# Interface replacements in a nanobody designed against Cmr5

The target is the bacterial CRISPR type III-B/RAMP module-associated protein Cmr5.

Target sequence: MRTLKQEYATTAFRFVEEVRDKKFKKEYLSRVKKLPSMITHNGLLTTLTFLYSKAKGDLENKADGVILRQLVEFLSDNEENVEGFIRKLAEETDFKKLLLYTKRALQLSQWLKRIAEGTLEEETSNAN

Starting nanobody (VHH), numbered sequentially: QVQLVESGGGLVQAGASLRLSCAASGSFDGILVLGKGWYRQAPGKQRELVAAITDSIGKTNYADSVKGRFTISRDRAKNMVYLQMNSLKPEDTAVYYCNFVIVEDDEVKHSWGQGTQVTVSS

All structures and changes in binding described here are computed predictions, not measurements.

## 1. V33->I + V101->I

With V33->I in CDR1 and V101->I in CDR3, the modelled interface improves, and this variant becomes the current lead. Binder I101 keeps the valine's contact with target F13 and also reaches T119, whereas binder position 33 makes no consistent contact before or after. The added reach at 101 is a plausible cause, although neither replacement is tested alone.

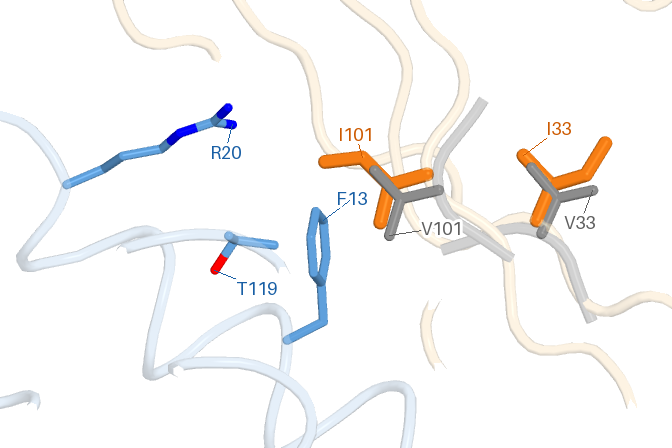
V101->I + V33->I with target F13, R20 and T119, showing old side chains in gray, new ones in orange and target residues in blue. Only one of the repeated predictions is pictured each time, with dashes for its possible hydrogen bonds; the discussion ignores those that don't recur across predictions.

## 2. D106->A

The CDR3 replacement D106->A is predicted to be severely damaging. In the current lead, D106 lies against target K5 and forms a salt bridge with it. The variant cannot be placed reliably on the target, but alanine has no carboxylate, so loss of the charge pair is a likely explanation.

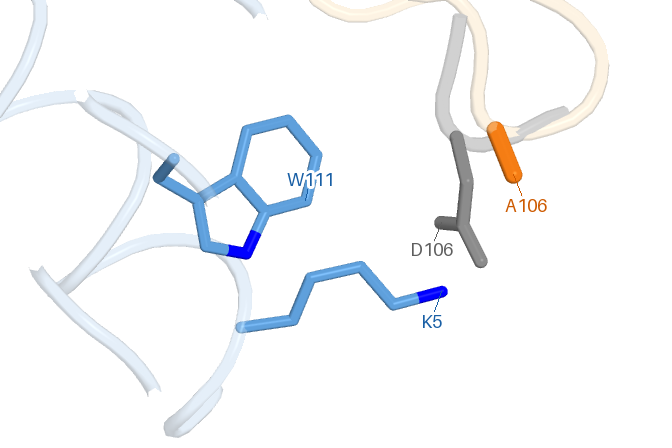
D106->A, superimposed on the earlier design's pose, with target K5 and W111.

## 3. I57->V + D106->N

Computed binding goes down when I57->V in CDR2 accompanies D106->N. The shorter valine loses contact with target R14, while asparagine offers target K5 a neutral hydrogen bond in place of the salt bridge. Either loss could contribute.

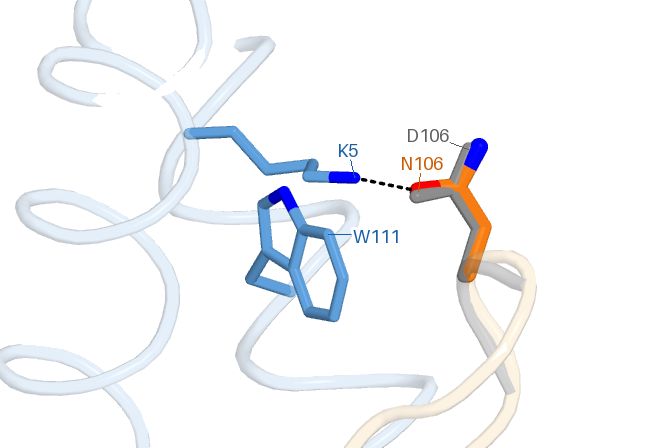
D106->N with target K5 and W111.

## 4. V108->I

The variant carrying V108->I in CDR3 is predicted to bind worse. Valine rests against target I115 and G118, and isoleucine keeps both contacts while adding R114. The contacts do not explain the decline, and show that touching more of the target need not help.

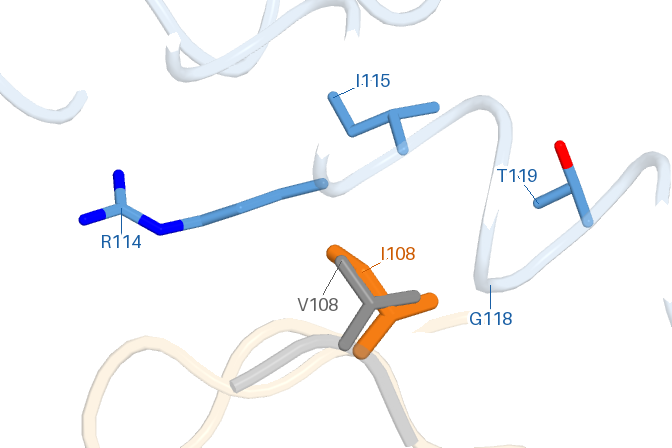
V108->I with target R114, I115, G118 and T119.

## 5. D106->I

With D106->I, the modelled interface deteriorates sharply. Isoleucine gives up the salt bridge to target K5 and lies against W111 and R114, while binder L32 and L34 both lose contact with target T10. New nonpolar packing appears to be a poor substitute for the charge pair.

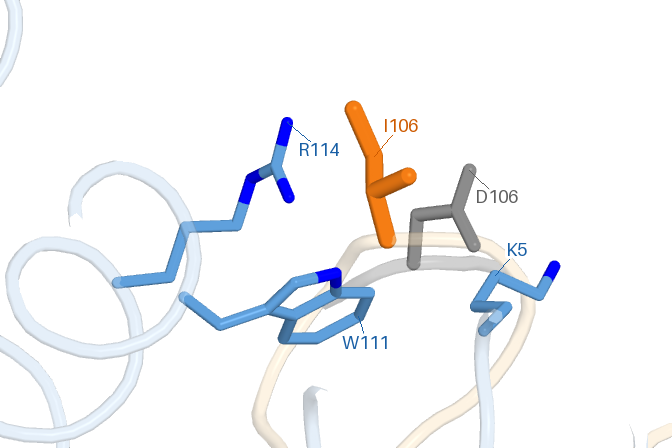
D106->I with target K5, W111 and R114.

## 6. I101->T

Computed binding falls steeply with I101->T in CDR3. Isoleucine spans target F13 and T119, whereas the threonine variant has no dependable bound arrangement. A shorter side chain bearing a hydroxyl presumably makes a poorer partner for the aromatic ring.

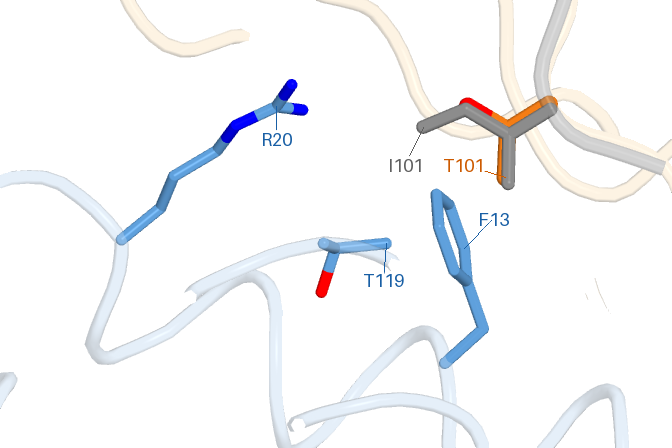
I101->T with target F13, R20 and T119.

## 7. L34->I + I57->A

Together, L34->I in CDR1 and I57->A in CDR2 are predicted to be highly damaging. In the current lead, L34 sits among target A9, T10, F13 and I115, and binder I57 meets target R14. The variant's placement is uncertain. Moving the branch point at 34 may spoil a close fit, and truncating 57 may remove useful packing, but the effects cannot be separated.

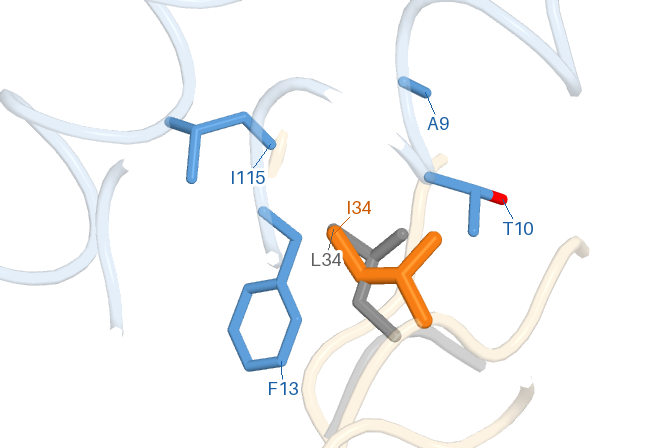
L34->I with target A9, T10, F13 and I115.

## 8. I57->V + V108->Y

The I57->V + V108->Y variant is predicted to bind far worse. It yields no reliable complex from which to read new contacts. Tyrosine may be too large for the place binder V108 occupies against target I115 and G118, and valine at 57 may again fall short of target R14, as in variant 3.

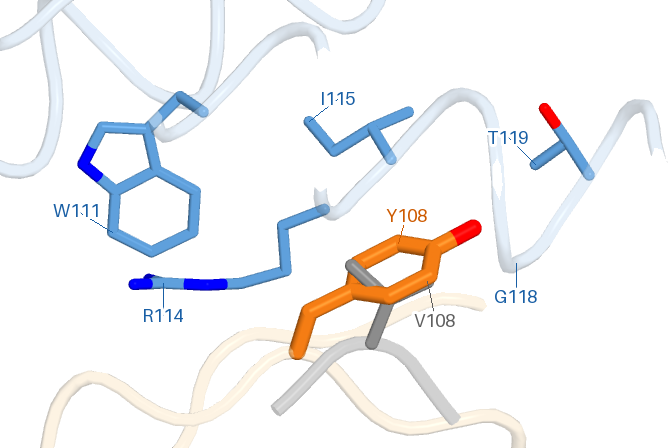
V108->Y with target W111, R114, I115, G118 and T119.

## 9. T54->I

The CDR2 replacement T54->I is predicted to be advantageous, and it joins I33 and I101 in the current lead. Threonine contacts target F13 and E17, and isoleucine retains both while extending to R14. The somewhat larger side chain probably fills the space along this target helix more completely.

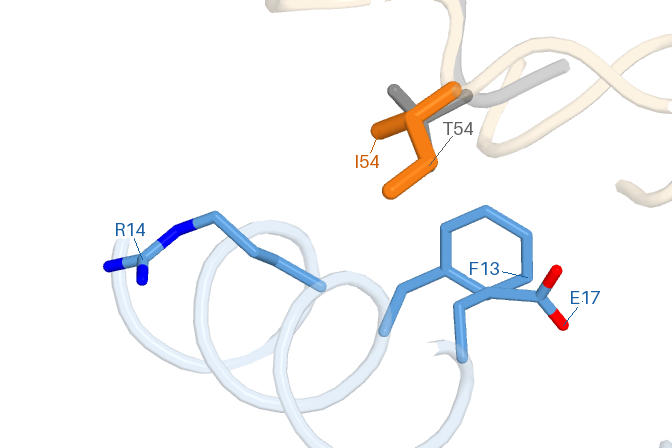
T54->I with target F13, R14 and E17.

## 10. L34->Q + I54->L

The modelled interface deteriorates greatly with L34->Q + I54->L. In the current lead, L34 contacts target T10, F13 and I115, while binder I54 contacts target F13, R14 and E17. The new contacts are uncertain because the variant has no trustworthy placement. A polar amide in the largely nonpolar site at 34, altered branching at 54, or both could disturb the packing around target F13.

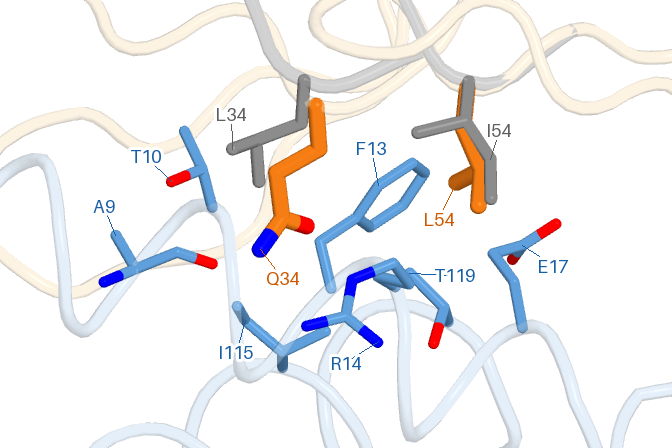
L34->Q + I54->L, superimposed on the earlier design's pose, with target residues including T10, F13, R14, E17 and I115.

## 11. A52->F + I101->R

Combining A52->F in CDR2 with I101->R in CDR3 sends computed binding down sharply. Phenylalanine lies against target F13 and E17, where alanine only grazes E17. Arginine keeps the contact with target F13 and hydrogen-bonds to T119, but brings its positive charge near target R20. Binder Y39, in the framework, also loses its hydrogen bond to R20. Charge repulsion and crowding by two larger side chains may outweigh the new contacts.

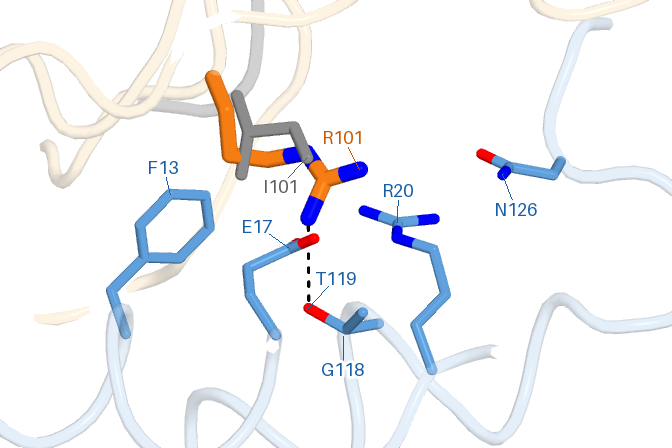
I101->R with target residues including F13, E17, R20 and T119.

## 12. S56->W

With S56->W in CDR2, the nanobody is predicted to bind worse. Serine makes only glancing contact with target R2 and T10, whereas tryptophan settles against R2, in a loop at the target's N terminus. The contacts give no clear cause, though a large ring may gain little at such a peripheral site.

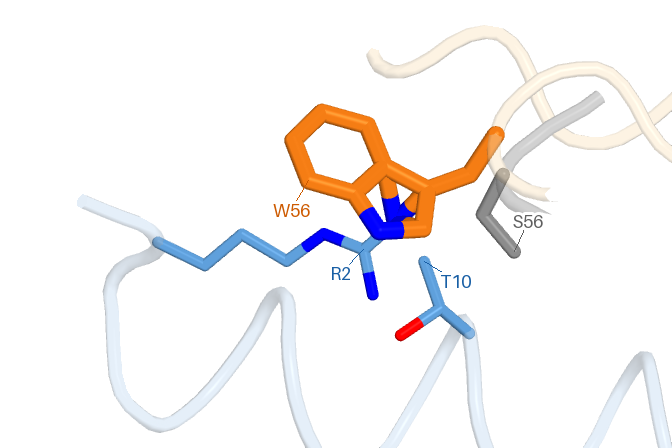
S56->W with target R2 and T10.

## 13. I54->Y

The replacement I54->Y is predicted to be strongly damaging. Isoleucine fits against target F13, R14 and E17, but the tyrosine variant cannot be positioned with confidence. The space beside this helix may be too small for a rigid aromatic ring.

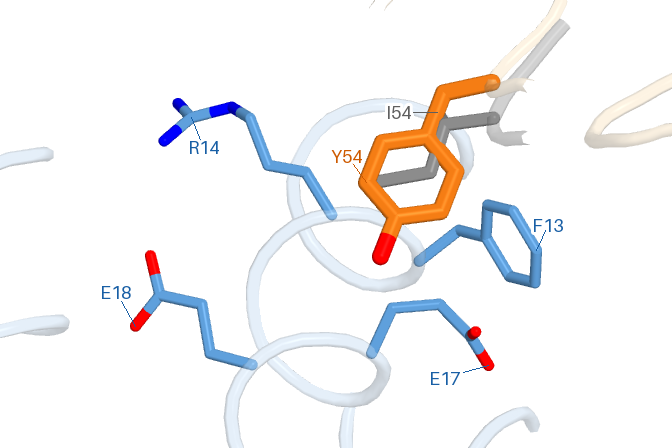
I54->Y with target F13, R14, E17 and E18.

## 14. I54->W

For I54->W, computed binding drops far below that of the current lead. No well-defined complex emerges to show what becomes of the contacts with target F13, R14 and E17. Together with the tyrosine result, this suggests a limit on bulk at binder position 54.

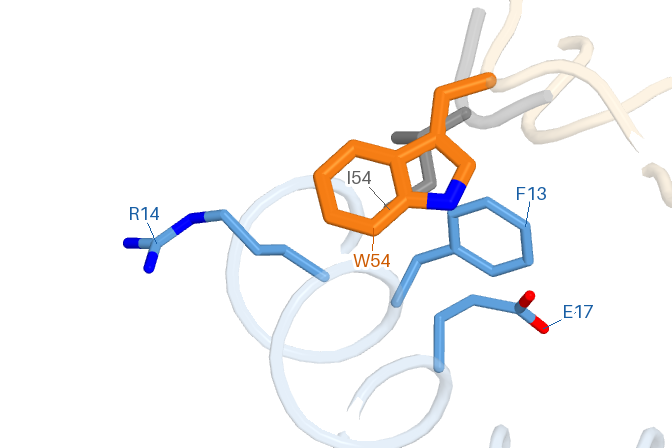
I54->W with target F13, R14 and E17.

## 15. V103->M + D106->M

The CDR3 variant V103->M + D106->M is predicted to bind much worse. Binder position 103 contacts target W111 with either side chain. Binder M106 touches target K5 and W111 and makes a backbone hydrogen bond with R114, but the salt bridge is gone. Binder L32 also loses target T10, and binder L34 loses target I115. The outcome fits a need for negative charge at 106, although M103 may share responsibility.

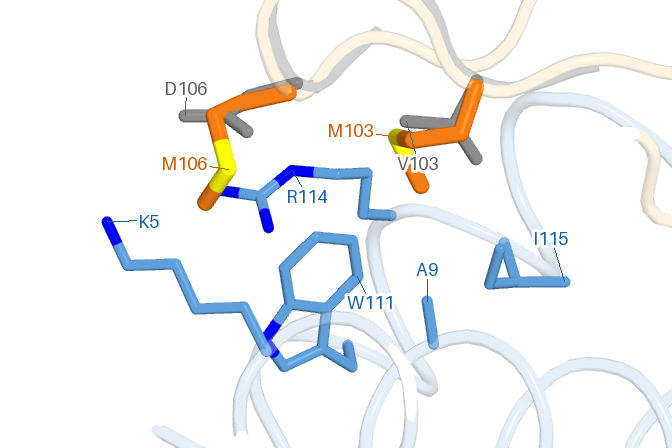
V103->M + D106->M with target K5, A9, W111, R114 and I115.

## 16. S56->Y + N61->D

With S56->Y + N61->D in CDR2, the modelled interface deteriorates severely. Tyrosine leans on target R2, as tryptophan does in variant 12. Binder N61 only brushes target D21, and aspartate there places two negative charges close together. Their repulsion may add to a cost of aromatic bulk at 56.

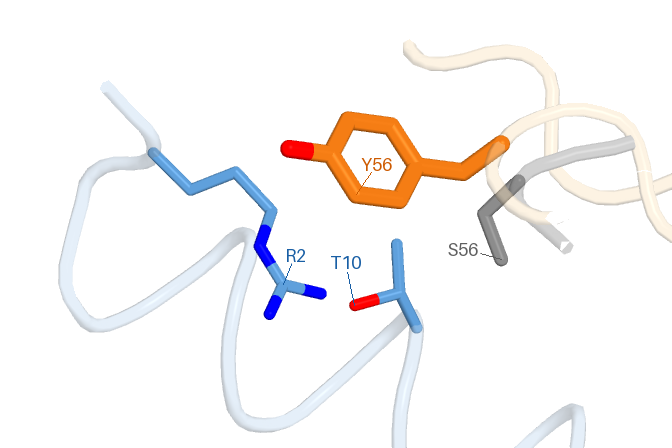
S56->Y with target R2 and T10.

## 17. I54->Q

The replacement I54->Q is predicted to be tolerated, with essentially no change, and the current lead keeps I54. Glutamine contacts target F13 and E17 but not R14. Elsewhere, binder D106 gains contact with target W111, and binder V108 with target R114. Position 54 therefore seems to depend more on size and fit than on strictly nonpolar chemistry, though the CDR3 gains may offset a local loss.

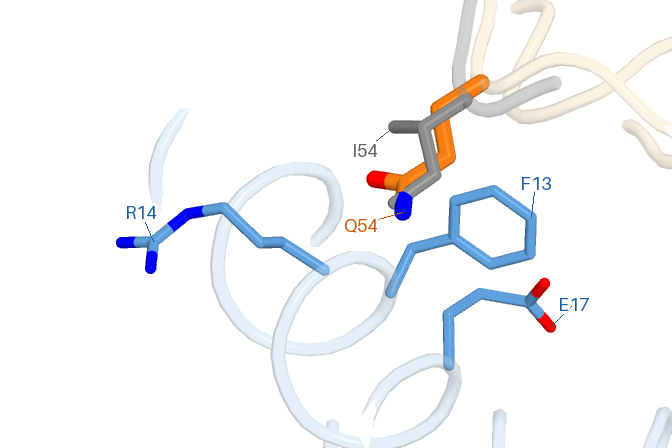
I54->Q with target F13, R14 and E17.

## Final design and target preferences

The best design is variant 9, which carries V33->I + T54->I + V101->I. It is predicted to bind far better than the starting nanobody, and its interface is modelled with moderate confidence.

Final sequence: QVQLVESGGGLVQAGASLRLSCAASGSFDGILILGKGWYRQAPGKQRELVAAIIDSIGKTNYADSVKGRFTISRDRAKNMVYLQMNSLKPEDTAVYYCNFIIVEDDEVKHSWGQGTQVTVSS

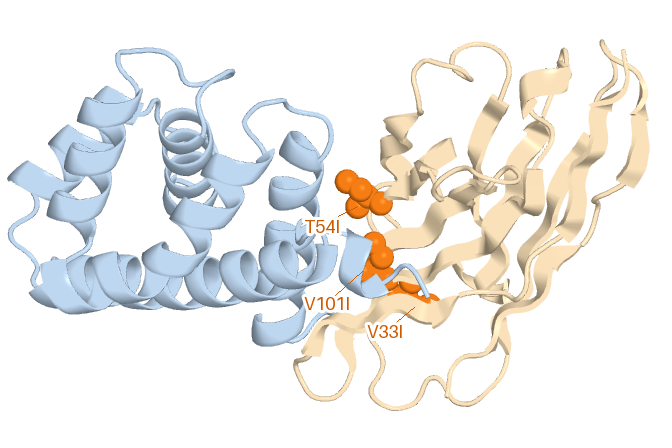
The final complex, with the target in pale blue, the binder in pale orange and the side chains that differ from the start as orange spheres.

The predictions favor medium-sized, mostly aliphatic side chains around target F13, supplied by binder L34, I54 and I101. Glutamine serves about as well at 54, and the contribution of I33 is unresolved. They also favor aspartate at binder position 106, opposite target K5, since every variant that removes this charge fares worse, even when it adds packing.

The remaining contacts pair binder V108 with target I115 and G118, binder I57 with target R14, binder V103 with target W111, and binder L32 with target Q6 and T10. Binder Y39 and H110, neither of which is varied, hydrogen-bond to target R20 and the G118 backbone, respectively. Framework R76 of the binder lies near target R2, a possible repulsion that remains untested.

On the binder, the predictions disfavor large aromatics at 54, tryptophan at 56, threonine at 101 and even the small enlargement of V108 to isoleucine. Less directly, from paired replacements, they favor leaving L34 and I57 intact, keeping positive charge away from target R20 and keeping negative charge away from target D21.